Edits to an antibody Fv against an Azospirillum DUF892 family protein

The target is a DUF892 family protein from an unclassified Azospirillum, or possibly one domain of it. The site spans two helical stretches, which mix charged and nonpolar side chains, and the short loop between them.

Target sequence: MTELEYLNRHHEVTETYIGLARLRLQEGLPGEAGRLLDHCCQKLNELREERMGPELTAKAKAAGLIA

Starting Fv: VH: EVQLVESGGGLVQPGGSLRLSCAASGYTSDGYAINWVRQAPGKGLEWVGDIDPLVDSINYNQNFKDRFTISRDKSKNTAYLQMNSLRAEDTAVYYCARASKISGGVAYFAYWGQGTLVTVSS VL: DIQMTQSPSSLSASVGDRVTITCRASESVSDGSKNYLNWFQQKPGKAPKLLIYSGSNLASGVPSRFSGSGSGTDFTLTISSLQPEDFATYYCHQNYSSEDAFGQGTKVEIK

This is the structural model for those sequences.
Amino acid sequence: MTELEYLNRHHEVTETYIGLARLRLQEGLPGEAGRLLDHCCQKLNELREERMGPELTAKAKAAGLIA
Amino acid sequence: EVQLVESGGGLVQPGGSLRLSCAASGYTSDGYAINWVRQAPGKGLEWVGDIDPLVDSINYNQNFKDRFTISRDKSKNTAYLQMNSLRAEDTAVYYCARASKISGGVAYFAYWGQGTLVTVSS
Amino acid sequence: DIQMTQSPSSLSASVGDRVTITCRASESVSDGSKNYLNWFQQKPGKAPKLLIYSGSNLASGVPSRFSGSGSGTDFTLTISSLQPEDFATYYCHQNYSSEDAFGQGTKVEIK
């Protein structure tokens, strides 16, 4: 995955999930908004692991640098 | 008006698996999550988890996360609850439910299905 | 997660009585302007039915003898004049946090 591909996908994830979470807050659904933001974090973590690859990801997890 | 219909309940042995369906009909473009709620015989209501119909966002009550999987088929407007490693304490009626948009706000869990019974017994 | 505790667990009352059920959340379910607390009625063999949403708003088609009050952590469902059709179990529920939660229920029996 190239740097540009990573940055574009990161932006798409954040914009999509933050946008929908804000809509749920306006509608009076804070639980659903919080669940969307939790999933946003999950997607961003998956994207970071994809960018780093399995070896570097394993080293970072063993060192306590990522979860 | 939204209608929810659960199906797939039945008798299953401990350690077995079962997949429940929640078919939604009517207008669903508002994007409110489909929720699974269960009720053991003579017991109260327990939230299991949900799935957002607009994005691939799935959330669980942490008590079920390792054995239950929620999914959907967008083309069929259907949510699924896959239950694995079933135990006697999983015996319950399983409902699906969702919010309704109304004038001036949102009525939470205004729509419920009829429920589908899962019995886990030897 | 937020724990929801109802009181009493059951009660028996006569037609015409005023009935009060309380619900306490372990943490506030309010953002300062709205209370994310709902009440449901469930009759045997039936799905739950929404009575009250956002603490005090009466759901469509629900009789006016039902009312909800309270804020923050302490909420009350009141039936001003109990009718024979009000024999049911009542649940409080919060949709404030990322994990929904129900109270354990209050069974109302008509004498």
């Amino acid at each position: 995955m190239t740097e540009l591909e990573y940055l574009n996908r990161h932006h798409e994830v954040t914009e999509t999930y933050i946008g929908l979470a804000r809509l749920r807050l306006q509608e009076g659904l804070p639980g659903e908004a919080g669940r969307l933001l939790d999933h946003c974090c999950q997607k961003l973590n998956e994207l970071r692991e994809e960018r780093m690859g399995p070896e570097l990801t394993a080293k970072a997890k063993a060192a306590g640098l990522i979860a | 008006e939204v209608q929810l219909v659960e199906s797939g309940g039945g008798l299953v042995q401990p350690g077995g698996s079962l997949r429940l369906s929640c078919a939604a009909s009517g207008y669903t473009s508002d994007g409110y999550a489909i929720n699974w709620v269960r009720q053991a015989p003579g017991k109260g209501l327990e939230w299991v988890g949900d799935i957002d119909p607009l994005v691939d966002s799935i959330n669980y009550n942490q008590n079920f996360k390792d054995r239950f999987t929620i999914s959907r088929d967008k083309s069929k407007n259907t949510a699924y609850l896959q239950m694995n490693s079933l135990r006697a304490e999983d015996t319950a009626v399983y409902y699906c439910a969702r919010a309704s948009k109304i004038s001036g706000g949102v009525a939470y869990f205004a729509y419920w299905g009829q429920g589908t019974l899962v019995t886990v017994s030897s | 997660d937020i724990q929801m505790t109802q009181s009493p667990s059951s009660l028996s009352a006569s037609v015409g009585d005023r009935v009060t059920i309380t619900c306490r959340a372990s943490e506030s379910v309010s953002d300062g302007s709205k209370n994310y607390l709902n009440w449901f009625q469930q009759k045997p063999g039936k799905a739950p039915k929404l009575l009250i949403y956002s603490g005090s708003n009466l759901a469509s088609g629900v009789p006016s003898r039902f009312s909800g009050s309270g804020s923050g952590t302490d909420f009350t469902l009141t039936i001003s004049s109990l009718q024979p059709e009000d024999f049911a179990t009542y649940y409080c529920h919060q949709n404030y946090s990322s994990e929904d939660a129900f109270g354990q229920g209050t069974k109302v029996e008509i004498k």

All structures and binding changes reported here are computational predictions, not observations. Binder residues carry the prefix H: (heavy chain) or L: (light chain), unprefixed residues belong to the target, and numbering is sequential along each chain. Each mutant is built on and compared with the incumbent, the best design so far.

(1) H:S57→Y enlarges a CDR-H2 residue whose contacts are unknown, because the starting Fv has no reliable pose. With the edit in place, predicted binding is weaker than for the incumbent. The mutant's pose is also uncertain, so contacts offer no explanation.

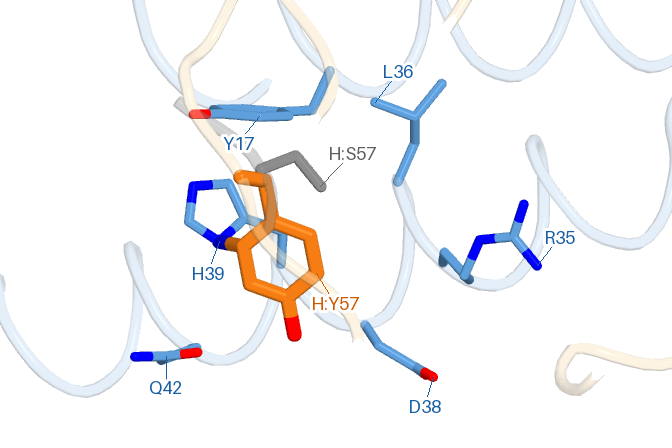
H:S57→Y near Y17, R35 and H39, with the old side chain gray, the new one orange and target residues blue. Each close-up shows one of several predicted models, with close polar atoms joined by dashes; only those that persist from model to model count as bonds in the text.

(2) H:G31→R/H:D56→E/L:D100→N changes unplaced residues in CDR-H1, CDR-H2 and CDR-L3. In this model, the edits leave the binder no better or worse at binding. Adding a positive charge and removing a negative one does not settle the pose, and the start is retained.

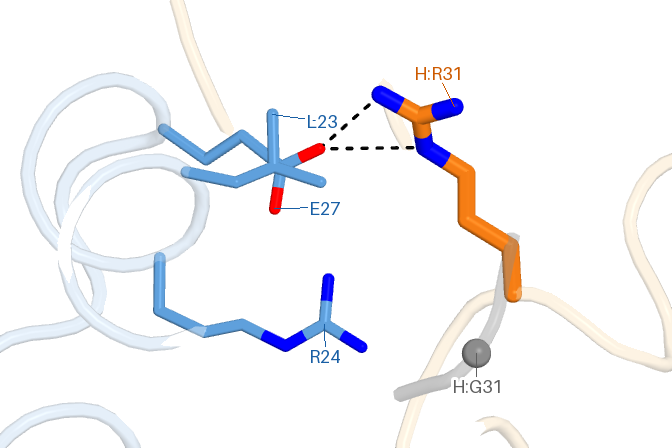
H:G31→R with target L23, R24 and E27.

(3) L:N95→L replaces a CDR-L3 amide, with no known partner, by a hydrocarbon of similar size. The edit gives a predicted affinity that is compromised. No dependable pose shows why, and it is dropped.

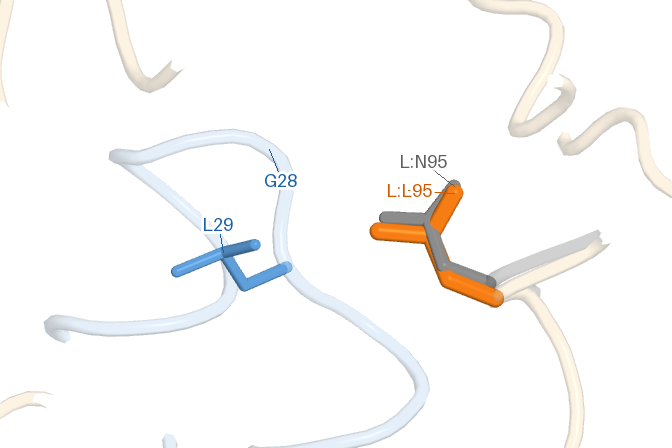
L:N95→L with target G28 and L29.

(4) H:D56→K/L:Y36→R/L:S97→G alters CDR-H2, CDR-L1 and CDR-L3, again at residues without assignable contacts. Once the edits are made, the modelled interaction is undermined. The added positive charge and backbone freedom yield no clear pose, and no single edit can be blamed.

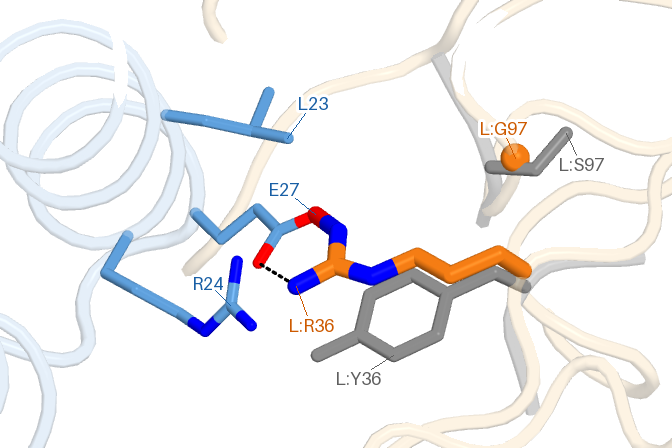
L:Y36→R/L:S97→G with target L23, R24 and E27, the old binder laid onto the new pose.

(5) L:D100→Y exchanges an unplaced CDR-L3 acid for an aromatic ring. With it in place, predicted binding is about the same as for the incumbent. The pose stays unresolved, and the edit is set aside.

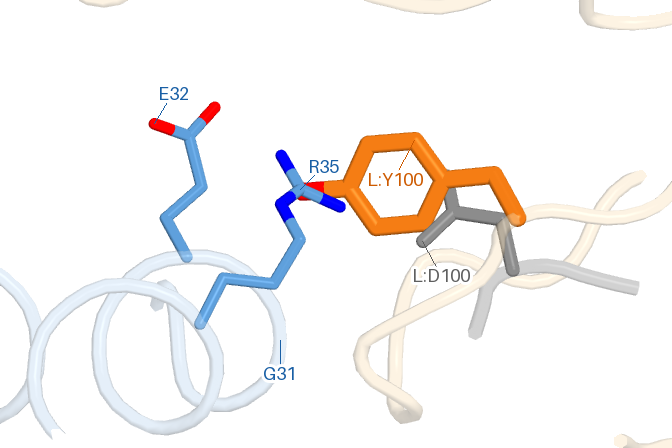
L:D100→Y with target G31, E32 and R35.

(6) H:A33→S/H:S57→L adds a hydroxyl in CDR-H1 and bulk in CDR-H2, where contacts remain undefined. In this model, the pair leaves the binder worse at binding. Both mutants that enlarge H:S57 fare poorly, hinting at a preference for a small residue, but neither has a pose that could confirm it.

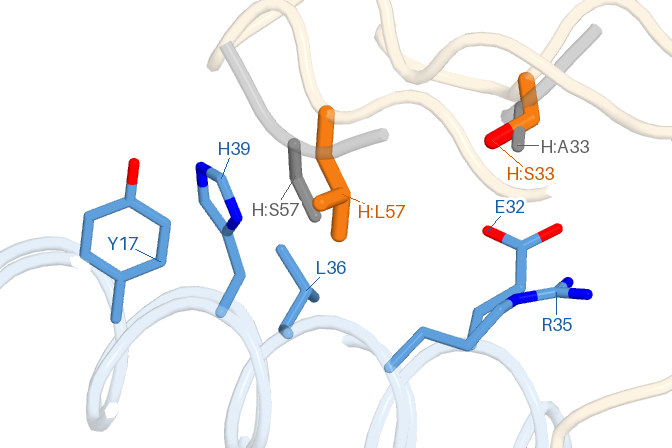
H:A33→S/H:S57→L with target Y17, E32, R35 and H39.

(7) H:D30→I/H:Y32→R/L:N95→F changes two CDR-H1 residues and one in CDR-L3, none with established contacts. Together they give a predicted affinity that is conserved. The Fv still docks ambiguously, and none is kept.

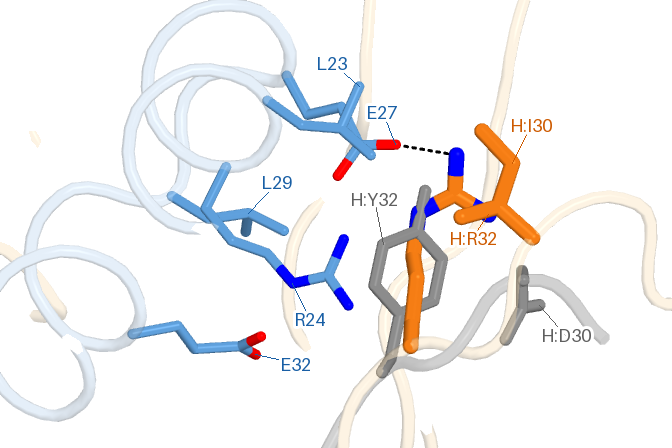
H:D30→I/H:Y32→R with target R24, E27 and L29.

(8) L:N95→Y puts a phenol ring in place of the unplaced CDR-L3 asparagine. Once it is made, the modelled interaction is preserved at the incumbent's level. A pose does emerge, with L:Y95 resting on L29 and forming a main-chain hydrogen bond with G31. These contacts bring no clear advantage, so the start remains the incumbent.

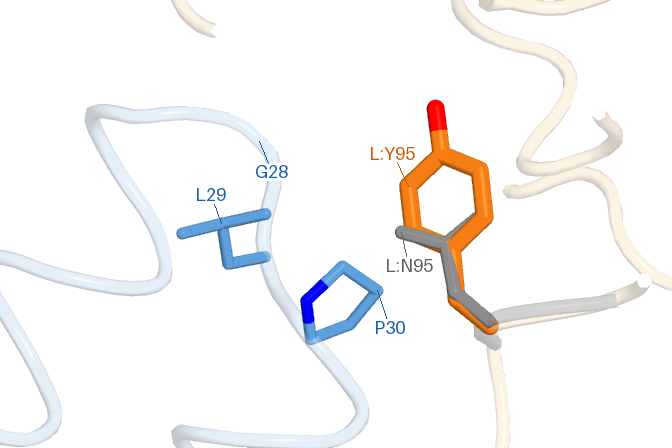
L:N95→Y with target G28, L29 and P30.

(9) H:N59→S/L:K34→R shortens a CDR-H2 residue and swaps one base for another in CDR-L1, neither having a known partner. With both in place, predicted binding is stronger, and the mutant becomes the incumbent. H:S59 lies against R35, while L:R34 covers G28 and hydrogen-bonds to the Q26 backbone. A guanidinium group suits the exposed carbonyls at a helix end and may help anchor the pose, although the two edits are not tested separately.

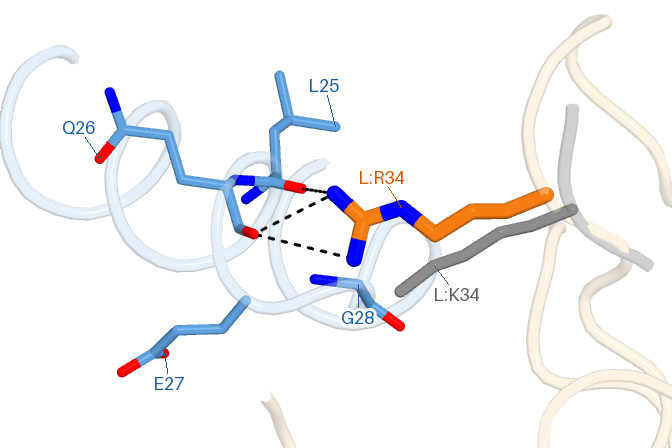
L:K34→R with target L25, Q26, E27 and G28.

(10) H:A33→L/L:S98→D replaces a CDR-H1 alanine that grazes E32 and a CDR-L3 serine whose backbone hydrogen-bonds to R35. In this model, the pair leaves the binder far worse at binding. The defined pose is lost. Crowding near E32 and an acid near D38 are plausible causes, but this mutant cannot distinguish them.

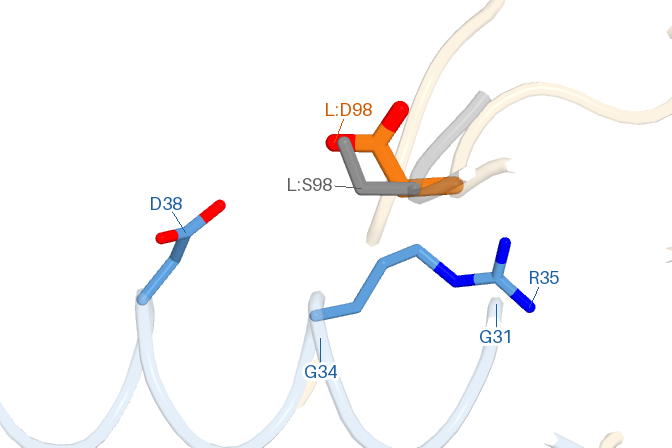
L:S98→D with target G34, R35 and D38.

(11) L:S98→T adds a methyl group to the serine that bonds to R35 through its backbone. It gives a predicted affinity that is improved, and is carried forward. L:T98 keeps the bond and now packs against G34 and R35. The methyl probably fills space left open by glycine's lack of a side chain.

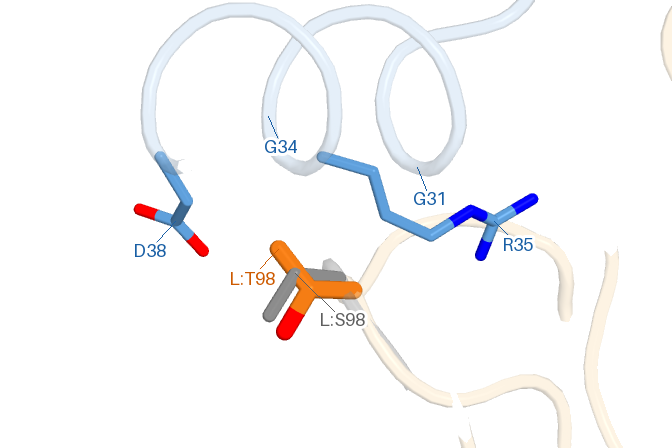
L:S98→T with target G31, G34 and R35.

(12) L:T98→D puts an acid in place of the threonine that contacts G34 and R35. Once it is made, the modelled interaction is undermined, and threonine stays. The backbone bond survives, but the packing disappears and the carboxylate sits close to D38. Lost packing and repulsion probably outweigh the accompanying relief of a like-charge approach between H:D50 and E32.

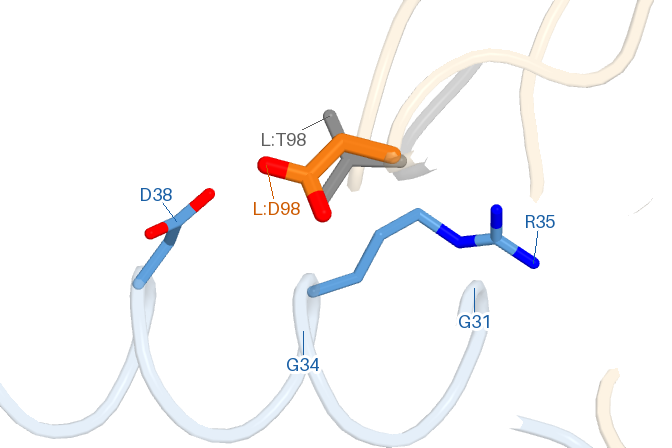
L:T98→D with target G34, R35 and D38.

(13) H:D50→L removes a CDR-H2 acid that packs and forms a salt bridge with R35 but also lies near E32. With leucine in place, predicted binding is about the same, so aspartate stays. H:L50 still packs on R35, while the main-chain bond between L:N95 and G31 is lost. Relief of the repulsion may roughly offset the lost polar contacts.

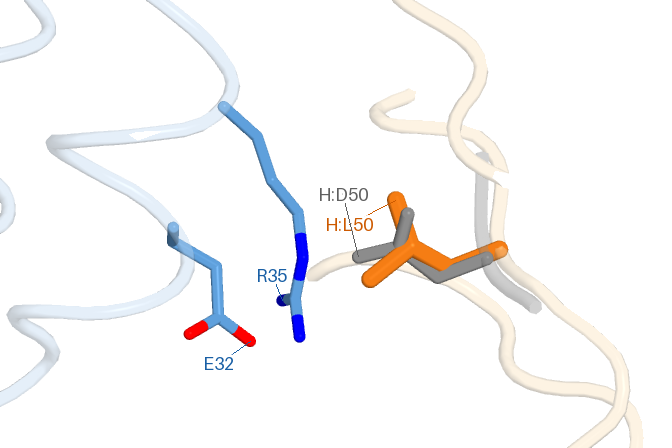
H:D50→L with target E32 and R35.

(14) H:I58→S shrinks a CDR-H2 residue that has no persistent target contact. In this model, the edit leaves the binder better at binding, and it is adopted. The H:S58 backbone hydrogen-bonds to H39, and its neighbours gain bonds too, H:S57 to Y17 and H:S59 to H39. The effect looks indirect, with the smaller residue perhaps letting the strand settle against the target.

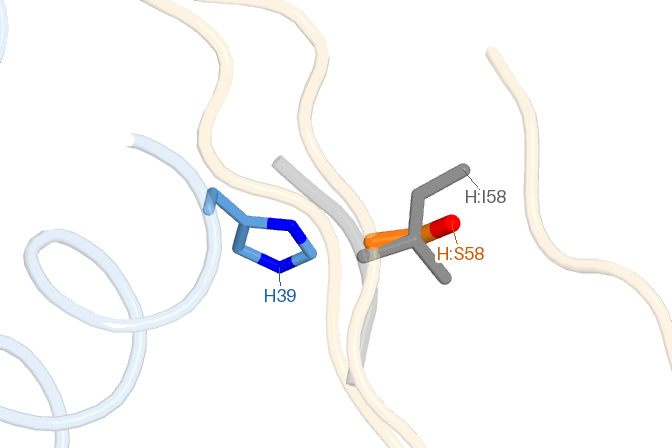
H:I58→S with target H39.

(15) H:Y108→S/L:A59→P/L:D100→Y replaces a CDR-H3 ring resting on L29, a CDR-L2 residue with no steady contact, and the CDR-L3 acid salt-bridged to R35. The combination gives a predicted affinity that is improved, and all three edits are kept. L:Y100 packs against G31 and R35 and hydrogen-bonds to R35. H:S108 only brushes L29, and L:P59 still has no steady contact.

Nearby, H:A99 reaches L29, H:A33 gains packing and a backbone bond with E32, and the H:D50 approach to E32 disappears, while L:Y96 loses its contacts with P30 and G31. The interface seems to reseat. No one edit can be credited, particularly as L:D100→Y alone is neutral in the starting Fv.

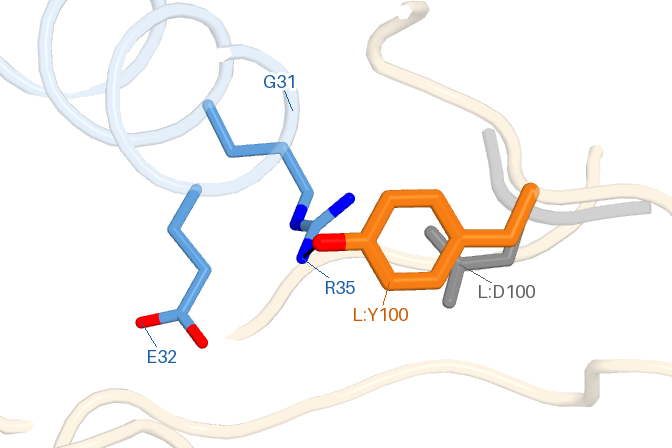
L:D100→Y with target G31, E32 and R35.

(16) H:Y32→F/L:Y100→Q changes two tyrosines. The first packs on R24, E27 and L29 and hydrogen-bonds to E27, and the second engages G31 and R35. Once the edits are made, the modelled interaction is undermined, and both are discarded. H:F32 keeps only its packing on E27 and L29, and L:Q100 scarcely reaches R35. H:D30 loses its bond to R24 and H:A33 its hold on E32. These losses apparently outweigh a new H:D52 salt bridge to R24 and H:V55 packing on L20.

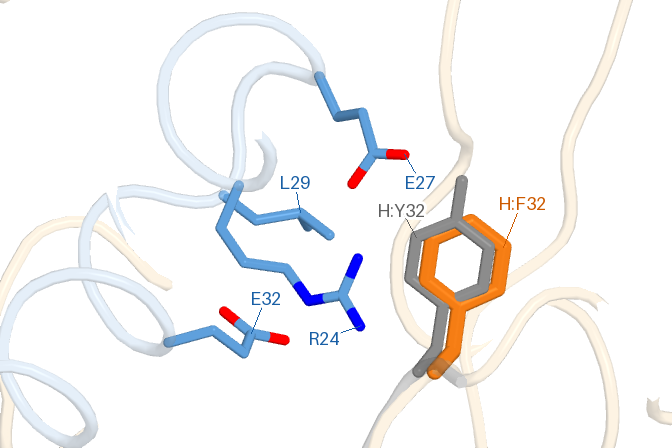
H:Y32→F with target R24, E27 and L29.

(17) H:Y32→H puts a smaller polar ring at the position touching R24, E27 and L29. With it in place, predicted binding is about the same, and tyrosine is retained. H:H32 gives up L29 but keeps the other packing and the E27 hydrogen bond. That bond may matter more than ring size, though the phenylalanine that lacks it is never tested alone.

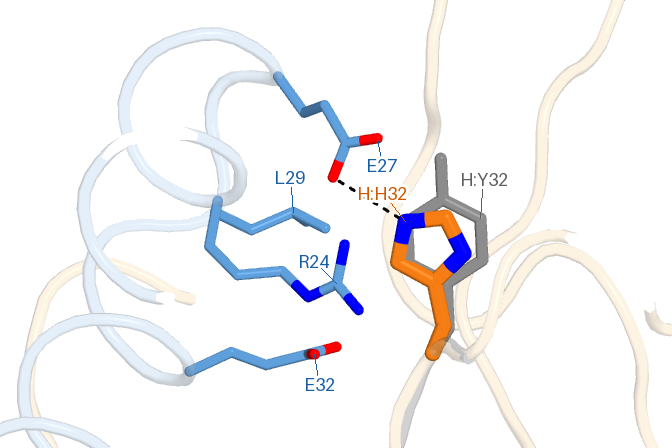
H:Y32→H with target R24, E27 and L29.

(18) H:D52→F replaces a CDR-H2 acid that touches L36 and lies close to E32. In this model, the edit leaves the binder better at binding, and it is kept. H:F52 packs across E32, R35, L36 and H39. L:Y96 regains its main-chain bond with G31, while H:G31 loses one to R24. The ring probably helps both by removing repulsion and by covering more of the helix face.

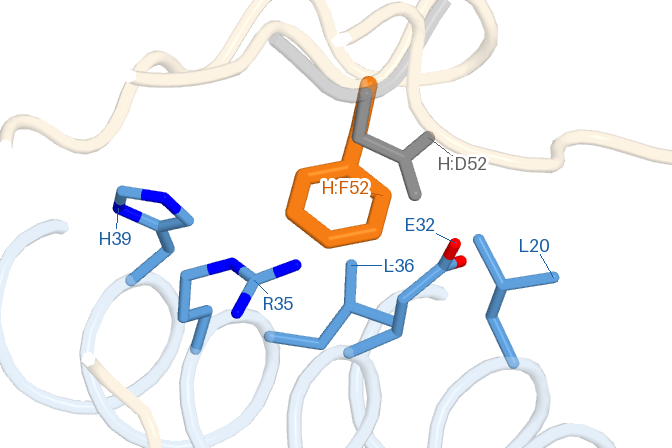
H:D52→F with target E32, R35, L36 and H39.

The best design overall is mutant 18, which carries H:D52→F/H:I58→S/H:N59→S/H:Y108→S/L:K34→R/L:A59→P/L:S98→T/L:D100→Y. It has a confidently modelled interface and is predicted to bind far better than the start.

Final Fv: VH: EVQLVESGGGLVQPGGSLRLSCAASGYTSDGYAINWVRQAPGKGLEWVGDIFPLVDSSSYNQNFKDRFTISRDKSKNTAYLQMNSLRAEDTAVYYCARASKISGGVASFAYWGQGTLVTVSS VL: DIQMTQSPSSLSASVGDRVTITCRASESVSDGSRNYLNWFQQKPGKAPKLLIYSGSNLPSGVPSRFSGSGSGTDFTLTISSLQPEDFATYYCHQNYSTEYAFGQGTKVEIK

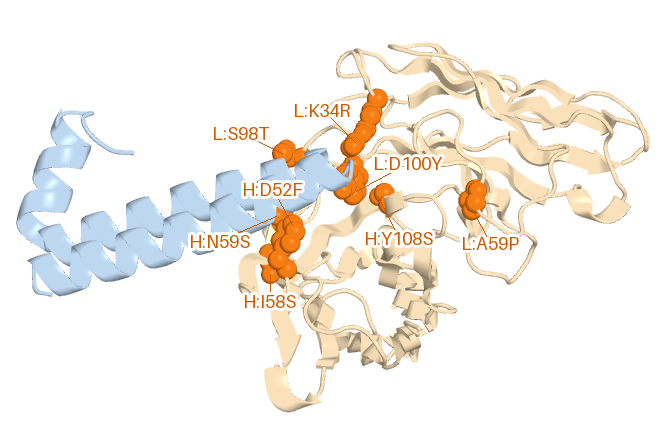
The final complex, with the target pale blue, the binder pale orange and side chains that differ from the start as orange spheres.

The predictions favor a binder that surrounds R35, here with H:W47, H:D50, H:F52, H:S59, L:T98 and L:Y100. The clearest single-edit gains come from an aromatic ring at H:52 over L36, threonine at L:98 against G34, and serine at H:58, amid the serines that bond to Y17 and H39. Around the target's loop, the favored design uses arginine at L:34 for the L25 and Q26 backbone, a hydrogen-bonding ring at H:32 for E27, and small nonpolar residues at H:99 and H:106 for L29.

The predictions disfavor acids at H:52 and L:98, where they approach E32 and D38, and a salt bridge to R35 appears replaceable by packing. On weaker evidence, they also argue against bulk at H:33 or H:57, leucine at L:95, and giving up both tyrosines at H:32 and L:100.